# Side-chain replacements in a nanobody against a PCI domain-containing protein

The target is a PCI domain-containing protein from Tritrichomonadida, possibly a single domain of it.

Target sequence: MSKPDIQAILNDRNIVFVDTYLEQFPKDSNEYKLLHVFSYGTWNDYLALEKSLPANLKIDVKSEAANKLKKLTLLTLFANQKKISFSTLLTELSIDNPDDLEDLVVDLLGMELIEAKIDESTKTIICTRACARCVPNDKEAIDNIIKKISGIRGRISEALKIASS

Starting nanobody, numbered sequentially rather than by an antibody scheme: QVQLQESGGGLVQAGGSLRLSCAASGSFFNFNLMGWYRQAPGKLRELVAAITNNGSTNYADSVKGRFTISRDNAKNTVYLQMNSLKAEDTAVYYCNADRIVRGRRLEYWGQGTQVTVSS

The predicted pose of the binder on its target:
């Protein structure tokens, strides 16, 4: 029996949430680890994981799969903080062109996954609602997500302090 | 020109500890990802540990619980604390750093530092 084509799933713009595919793979497999990041993790979690992945599971940084994970990362970030600067988001998503960030935000708006405004004068995004991502069903995974969110909040607070000086 | 310089390698007894450092020079930017690879004689180079600029980490299964990666973004430096060292940890350890710019990966490597664990 063949397993699902992970690259096809991750690159399919019509498949946003992929947690339903996790149980089709052993927990110690590279496929499971990749899907786990797309289900609960962030773009930086992928960058760290990528170093141990075989070539056929690596994501091209310009692919639809990369865009999907960056959009999912935005959902996580805005679940925890309503106002975030462009500079913080560009850093968290490994993007150097603000137009690419705005394109991701516009995509999320069009998919009705967020309610947000792009404030060009202050270079911030103000998000009043973000669709919740799936929550893992074990305590260890939840604790790790909480730790990462705490770190992100610290970086956002520092970036806002620099911008207001 | 970016250069990565490893230090802290050497000879250590099994069960002992070493701390590797890798400082980047010629760069005014932080790397998206920094890490350590190792290569033993006759073997392929393998990942040991990696860390992103926001602190996400990945460890090889063989070193989990014994090695800790950390970084100091202000100094553009990555560290590898190696505890409970074993003979199989003997290898040349290479520093590695990636920058993602305009959708492309730029990858940098150090020259390596020898770690030898005696029984």
């Amino acid at each position: 029996m063949s397993k699902p084509d992970i690259q096809a799933i991750l690159n399919d713009r019509n498949i946003v949430f992929v947690d339903t595919y996790l149980e089709q793979f052993p927990k110690d497999s590279n496929e499971y680890k990749l899907l786990h990041v797309f289900s609960y993790g962030t773009w930086n979690d992928y960058l760290a994981l990528e170093k141990s992945l075989p070539a056929n599971l690596k994501i091209d940084v310009k692919s639809e799969a990369a865009n999907k994970l960056k959009k999912l990362t935005l959902l996580t970030l805005f679940a925890n903080q309503k106002k975030i600067s462009f500079s913080t988001l560009l850093t968290e998503l490994s993007i150097d062109n603000p137009d690419d960030l705005e394109d991701l935000v516009v995509d999320l708006l069009g998919m009705e996954l967020i309610e947000a405004k792009i404030d060009e004068s202050t270079k911030t995004i103000i998000c009043t609602r973000a669709c919740a991502r799936c929550v893992p069903n074990d305590k260890e995974a939840i604790d790790n997500i909480i730790k990462k969110i705490s770190g992100i909040r610290g970086r956002i607070s520092e970036a806002l302090k620099i911008a207001s000086s | 020109q970016v250069q990565l310089q490893e230090s802290g390698g050497g000879l250590v007894q099994a069960g002992g500890s070493l701390r590797l450092s890798c400082a980047a020079s010629g760069s005014f930017f932080n790397f998206n990802l920094m890490g350590w690879y190792r290569q033993a004689p006759g073997k392929l180079r393998e990942l040991v540990a990696a860390i992103t600029n926001n602190g996400s980490t990945n460890y090889a299964d063989s070193v989990k619980g014994r090695f800790t990666i950390s970084r100091d973004n202000a100094k553009n430096t990555v560290y590898l604390q190696m505890n409970s060292l074993k003979a199989e940890d003997t290898a040349v350890y290479y520093c590695n750093a990636d920058r993602i710019v305009r959708g492309r990966r730029l990858e940098y490597w150090g020259q390596g530092t020898q770690v030898t664990v005696s029984s």

All structures and outcomes here are computed predictions, not assay measurements.

## Mutant 1: S56Y+D98Q

The starting nanobody is the first working design. Its S56, in CDR2, lies against target N44 and D45 and hydrogen-bonds to D45, while its D98, in CDR3, forms a salt bridge with target K51. Grafting S56Y+D98Q onto it is predicted to loosen its grip greatly.

No reliable binding pose emerges. Tyrosine may crowd the helix carrying D45, and glutamine has no charge to offer K51, but their effects cannot be separated here.

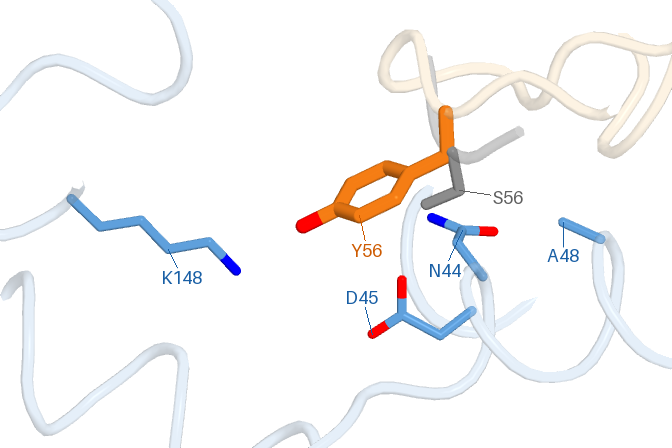
S56Y near target N44, D45, A48 and K148, with the old side chain gray, the new one orange and target residues blue. In every panel, a dashed line is a polar contact in that particular model; a bond that most other predictions lack is treated as absent in the text.

## Mutant 2: L33K

Binder L33, in CDR1, rests against target L47 and K51. The L33K form is predicted to perform far worse than the working design.

The model cannot place it with confidence. Lysine probably fits poorly because it puts a positive charge beside both a hydrophobic leucine and another lysine.

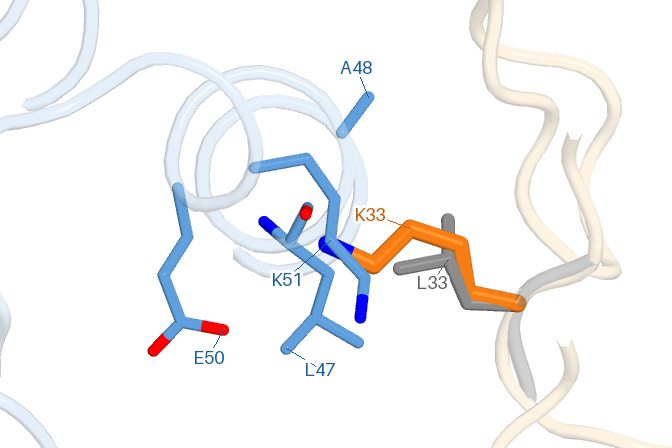
L33K laid onto the earlier pose, near target L47, A48, E50 and K51.

## Mutant 3: L33K+S56D

This pair replaces the binder's leucine beside target L47 and K51 and its serine bonded to target D45. The computed verdict on L33K+S56D is a probable severe impairment.

Again the pose is uncertain. Aspartate could repel D45, but L33K is already damaging alone, so the mutant shows only that S56D does not rescue it.

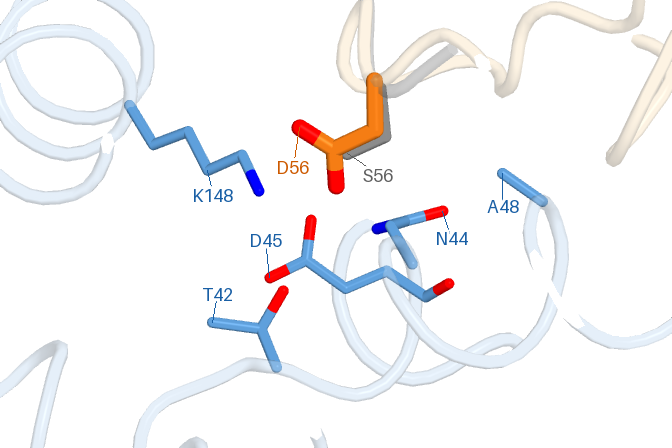
S56D laid onto the earlier pose, near target N44, D45, A48 and K148.

## Mutant 4: T52S

Binder T52, in CDR2, contacts target N44 and A48. Engineered into the working design, T52S tightens predicted binding.

Serine keeps the contact with N44 and adds a hydrogen bond to it, while giving up A48. Removing threonine's methyl group may free the hydroxyl to adopt a better orientation. T52S joins the working design.

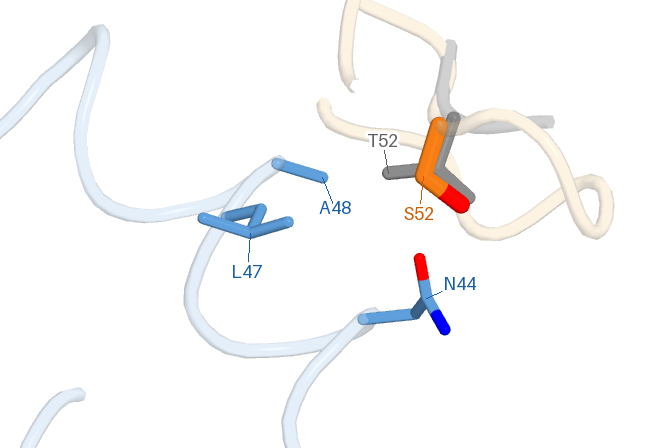
T52S near target N44, L47 and A48.

## Mutant 5: N54S+S56I

Binder N54, in CDR2, touches target N44 and hydrogen-bonds to target E92, and binder S56 bonds to target D45. Carrying N54S+S56I, the modelled complex appears far less stable than that of the working design.

It has no dependable pose. Both hydrogen bonds are at risk, since serine is shorter than asparagine and isoleucine lacks a hydroxyl. This mutant alone cannot say which matters.

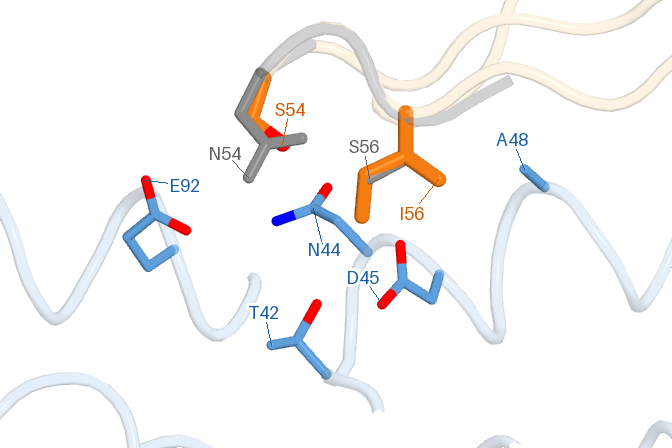
N54S+S56I laid onto the earlier pose, near target N44, D45, A48 and E92.

## Mutant 6: D98Y

Binder D98 pairs its negative charge with target K51. Under D98Y, predicted affinity moves sharply downward.

Tyrosine lies against K51 and hydrogen-bonds to target E50, and binder R105 gains a bond to the backbone of target I59. These additions apparently cannot make up for the lost salt bridge, a reading also consistent with the mutant containing D98Q.

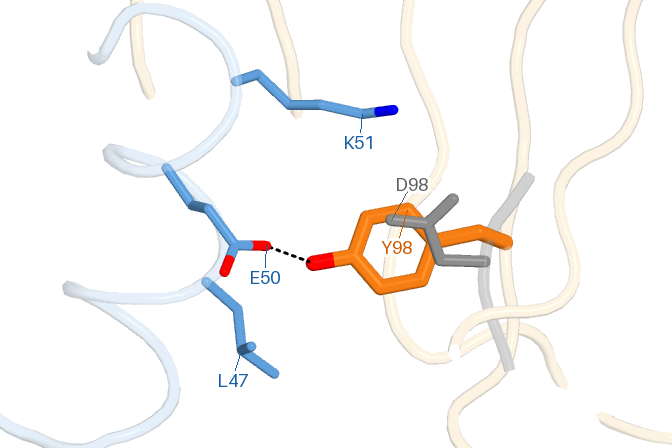
D98Y near target L47, E50 and K51.

## Mutant 7: N54S

Here only binder N54, which touches target N44 and bonds to target E92, is replaced. Grafting N54S onto the working design leaves its predicted grip about the same.

Serine exchanges the hydrogen bond to E92 for one to N44, seemingly an even trade. The replacement is not adopted at this step, but the result casts suspicion on S56I in mutant 5.

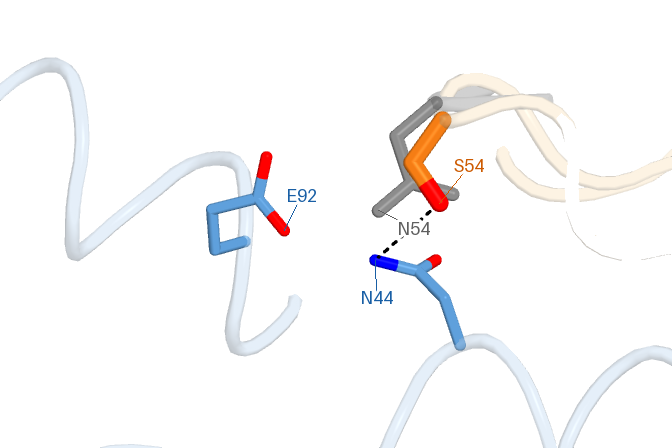
N54S near target N44 and E92.

## Mutant 8: S56I

Binder S56 sits against target N44 and D45, with its hydroxyl bonded to D45. The S56I form is expected to perform far worse than the working design.

No convincing pose is found, so S56I is enough to account for mutant 5. A branched hydrocarbon probably crowds this polar site while depriving D45 of a partner.

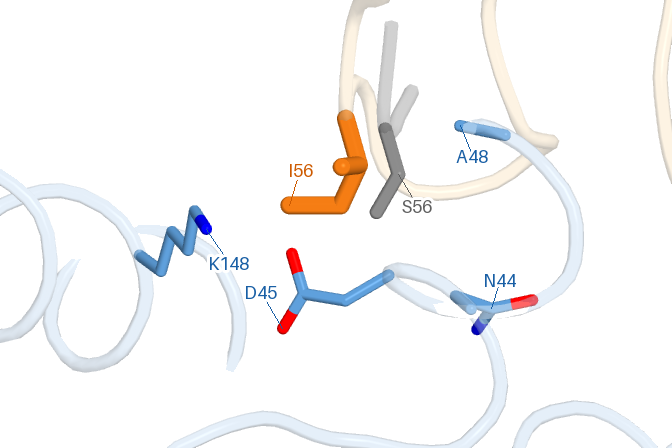
S56I near target N44, D45, A48 and K148.

## Mutant 9: N53L+S56I

Binder N53, in CDR2, only grazes target N44 and T91, whereas binder S56 bonds directly to target D45. For N53L+S56I, the prediction is a probable large impairment.

This time there is a pose to inspect. Leucine merely brushes T91, and isoleucine contacts target N44, D45 and K148 without the hydrogen bond. Nonpolar contact seems a poor substitute for the hydroxyl, and N53L provides no rescue.

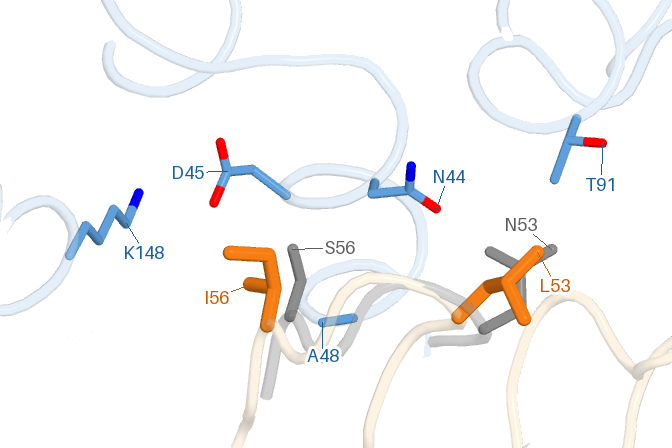
N53L+S56I near target N44, D45, T91 and K148.

## Mutant 10: L33A+N54S

In the working design, binder L33 contacts target L47, A48 and K51, and binder N54 touches target N44 and bonds to E92. Introducing L33A+N54S is predicted to tighten binding greatly.

Alanine retains only the L47 contact, and serine hydrogen-bonds to N44. Elsewhere, binder framework residue Y37 gains a hydrogen bond to the backbone of target K51, and binder A50 meets target A48. Binder I100 loses contact with target L47, and binder E107 loses its salt bridge to K51.

Because N54S alone changes little, L33A is the likelier cause, although it is not tested separately. A smaller side chain may let the target helix settle differently against the nanobody. Both replacements join T52S in the working design.

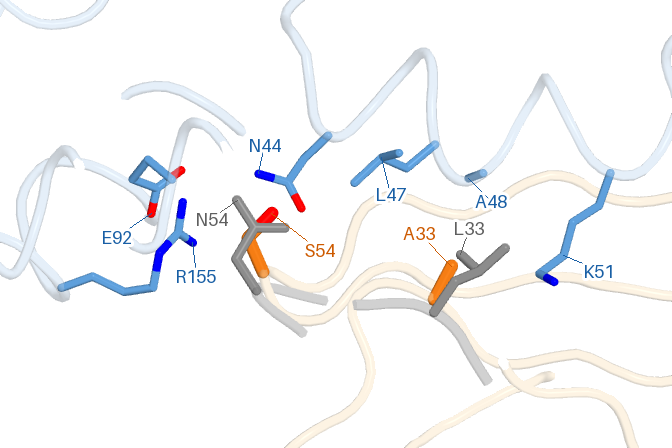
L33A+N54S near target N44, L47, A48, K51 and E92.

## Mutant 11: I100V

Binder I100, in CDR3, now lies against target loop residues V61 and S94. With I100V, the predicted complex appears much less stable than that of the working design.

Valine still touches V61 but no longer reaches S94. The effect is large for the removal of one carbon, suggesting that isoleucine's length is needed to span the two loops.

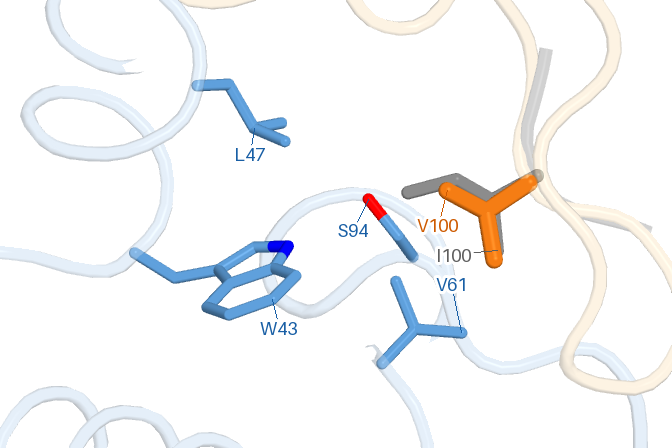
I100V near target W43, L47, V61 and S94.

## Mutant 12: S54G

Binder S54 touches target N44 and hydrogen-bonds to it. Under S54G, computed affinity hardly moves.

Glycine uses its backbone to bond to target N44 and R155, which may offset the missing hydroxyl. Asparagine, serine and glycine thus each seem to find polar partners here. The working design keeps serine.

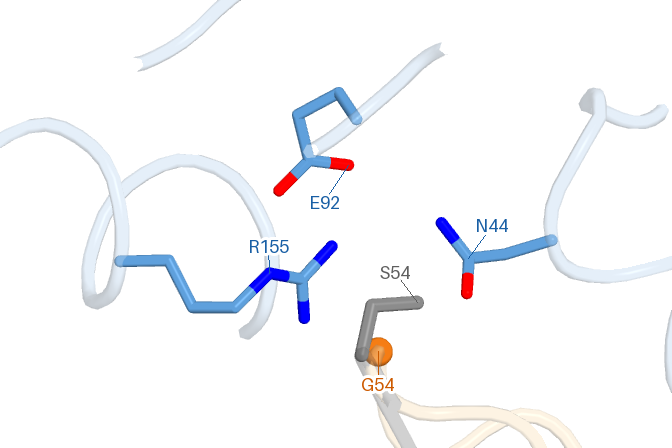
S54G near target N44, E92 and R155.

## Mutant 13: A33R+S52K

Binder A33 touches target L47, and binder S52 contacts and hydrogen-bonds to target N44. Grafting A33R+S52K onto the working design greatly loosens its predicted grip.

The pose cannot be established with confidence. Both replacements put long, positive side chains where small ones seem preferred. Crowding is plausible, as is repulsion between binder R33 and target K51, but neither replacement can be singled out.

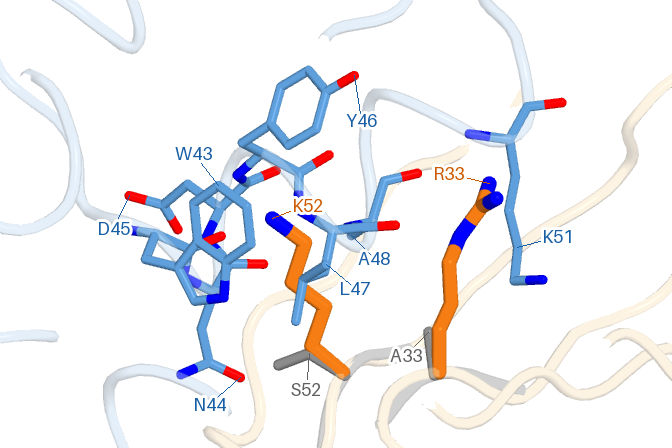
A33R+S52K laid onto the earlier pose, near target N44, L47, A48 and K51.

## Mutant 14: S52R

This mutant changes only binder S52, a hydrogen-bond partner of target N44. The S52R form is predicted to perform far worse than the working design.

It too lacks a trustworthy pose. With serine favored over threonine and arginine strongly disfavored, the position probably has little room against the target helix. Lysine in mutant 13 may face the same problem.

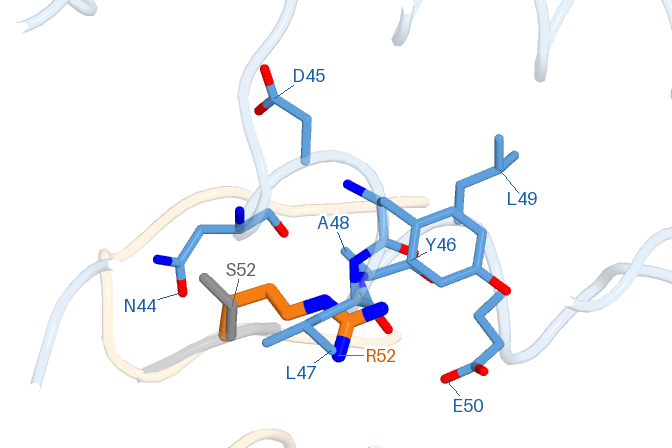
S52R laid onto the earlier pose, near target N44, D45, L47 and A48.

## Mutant 15: A50I

Binder A50, in CDR2, rests against target A48 and K51. The modelled result for A50I is a probable major impairment.

Isoleucine touches the same residues, but surrounding interactions suffer. Binder A33 loses target L47, binder Y37 loses its bond to the K51 backbone, and binder S54 loses its bond to target N44. Binder R105 also comes close to the like-charged K51. The extra bulk probably pushes the helix out of position.

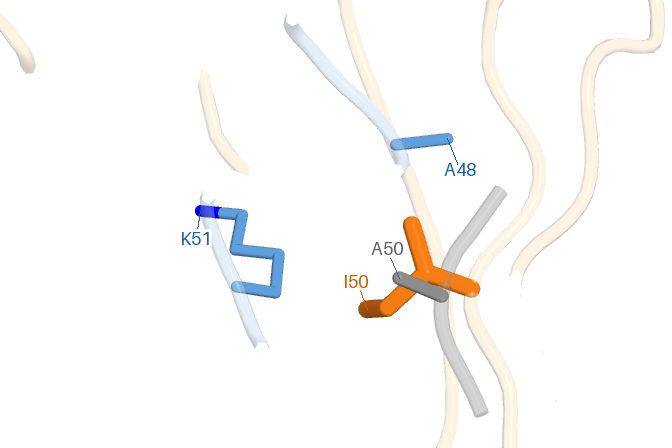
A50I near target A48 and K51.

## The final design

The best design overall is mutant 10, which differs from the start by L33A+T52S+N54S. It is predicted to bind far better than the starting nanobody, and its interface is modelled with confidence.

Final sequence: QVQLQESGGGLVQAGGSLRLSCAASGSFFNFNAMGWYRQAPGKLRELVAAISNSGSTNYADSVKGRFTISRDNAKNTVYLQMNSLKAEDTAVYYCNADRIVRGRRLEYWGQGTQVTVSS

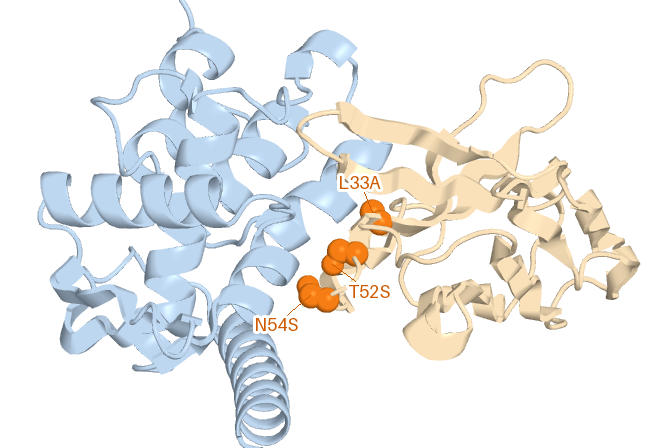
The whole final complex, with the target pale blue, the binder pale orange and side chains that differ from the start as orange spheres.

## What the target asks of a binder

The predictions favor small side chains facing the target's helical stretch from N44 to S52. On the binder, this means alanine at 33 and 50, serine at 52 to bond with target N44, and serine at 56 to bond with target D45. Binder position 54 is more tolerant, accepting asparagine, serine or glycine.

Two CDR3 positions call for something else: the negative charge of D98 opposite target K51, and the full length of I100 against target V61 and S94.

Other modelled contacts are not tested by replacement. Binder Y37 and N96 hydrogen-bond to target K51, binder L47 lies against target K51 and S52, and binder N58 bonds to target A48, L49 and S52. Binder N32, R102 and R105 engage target S94, D96 and E50, respectively.

The predictions argue against long, positive side chains at binder positions 33 and 52, added bulk at 50 or 56, loss of the charge at 98 and shortening at 100. Along this helix, they favor a close fit with well-placed polar groups over larger side chains that offer more contact.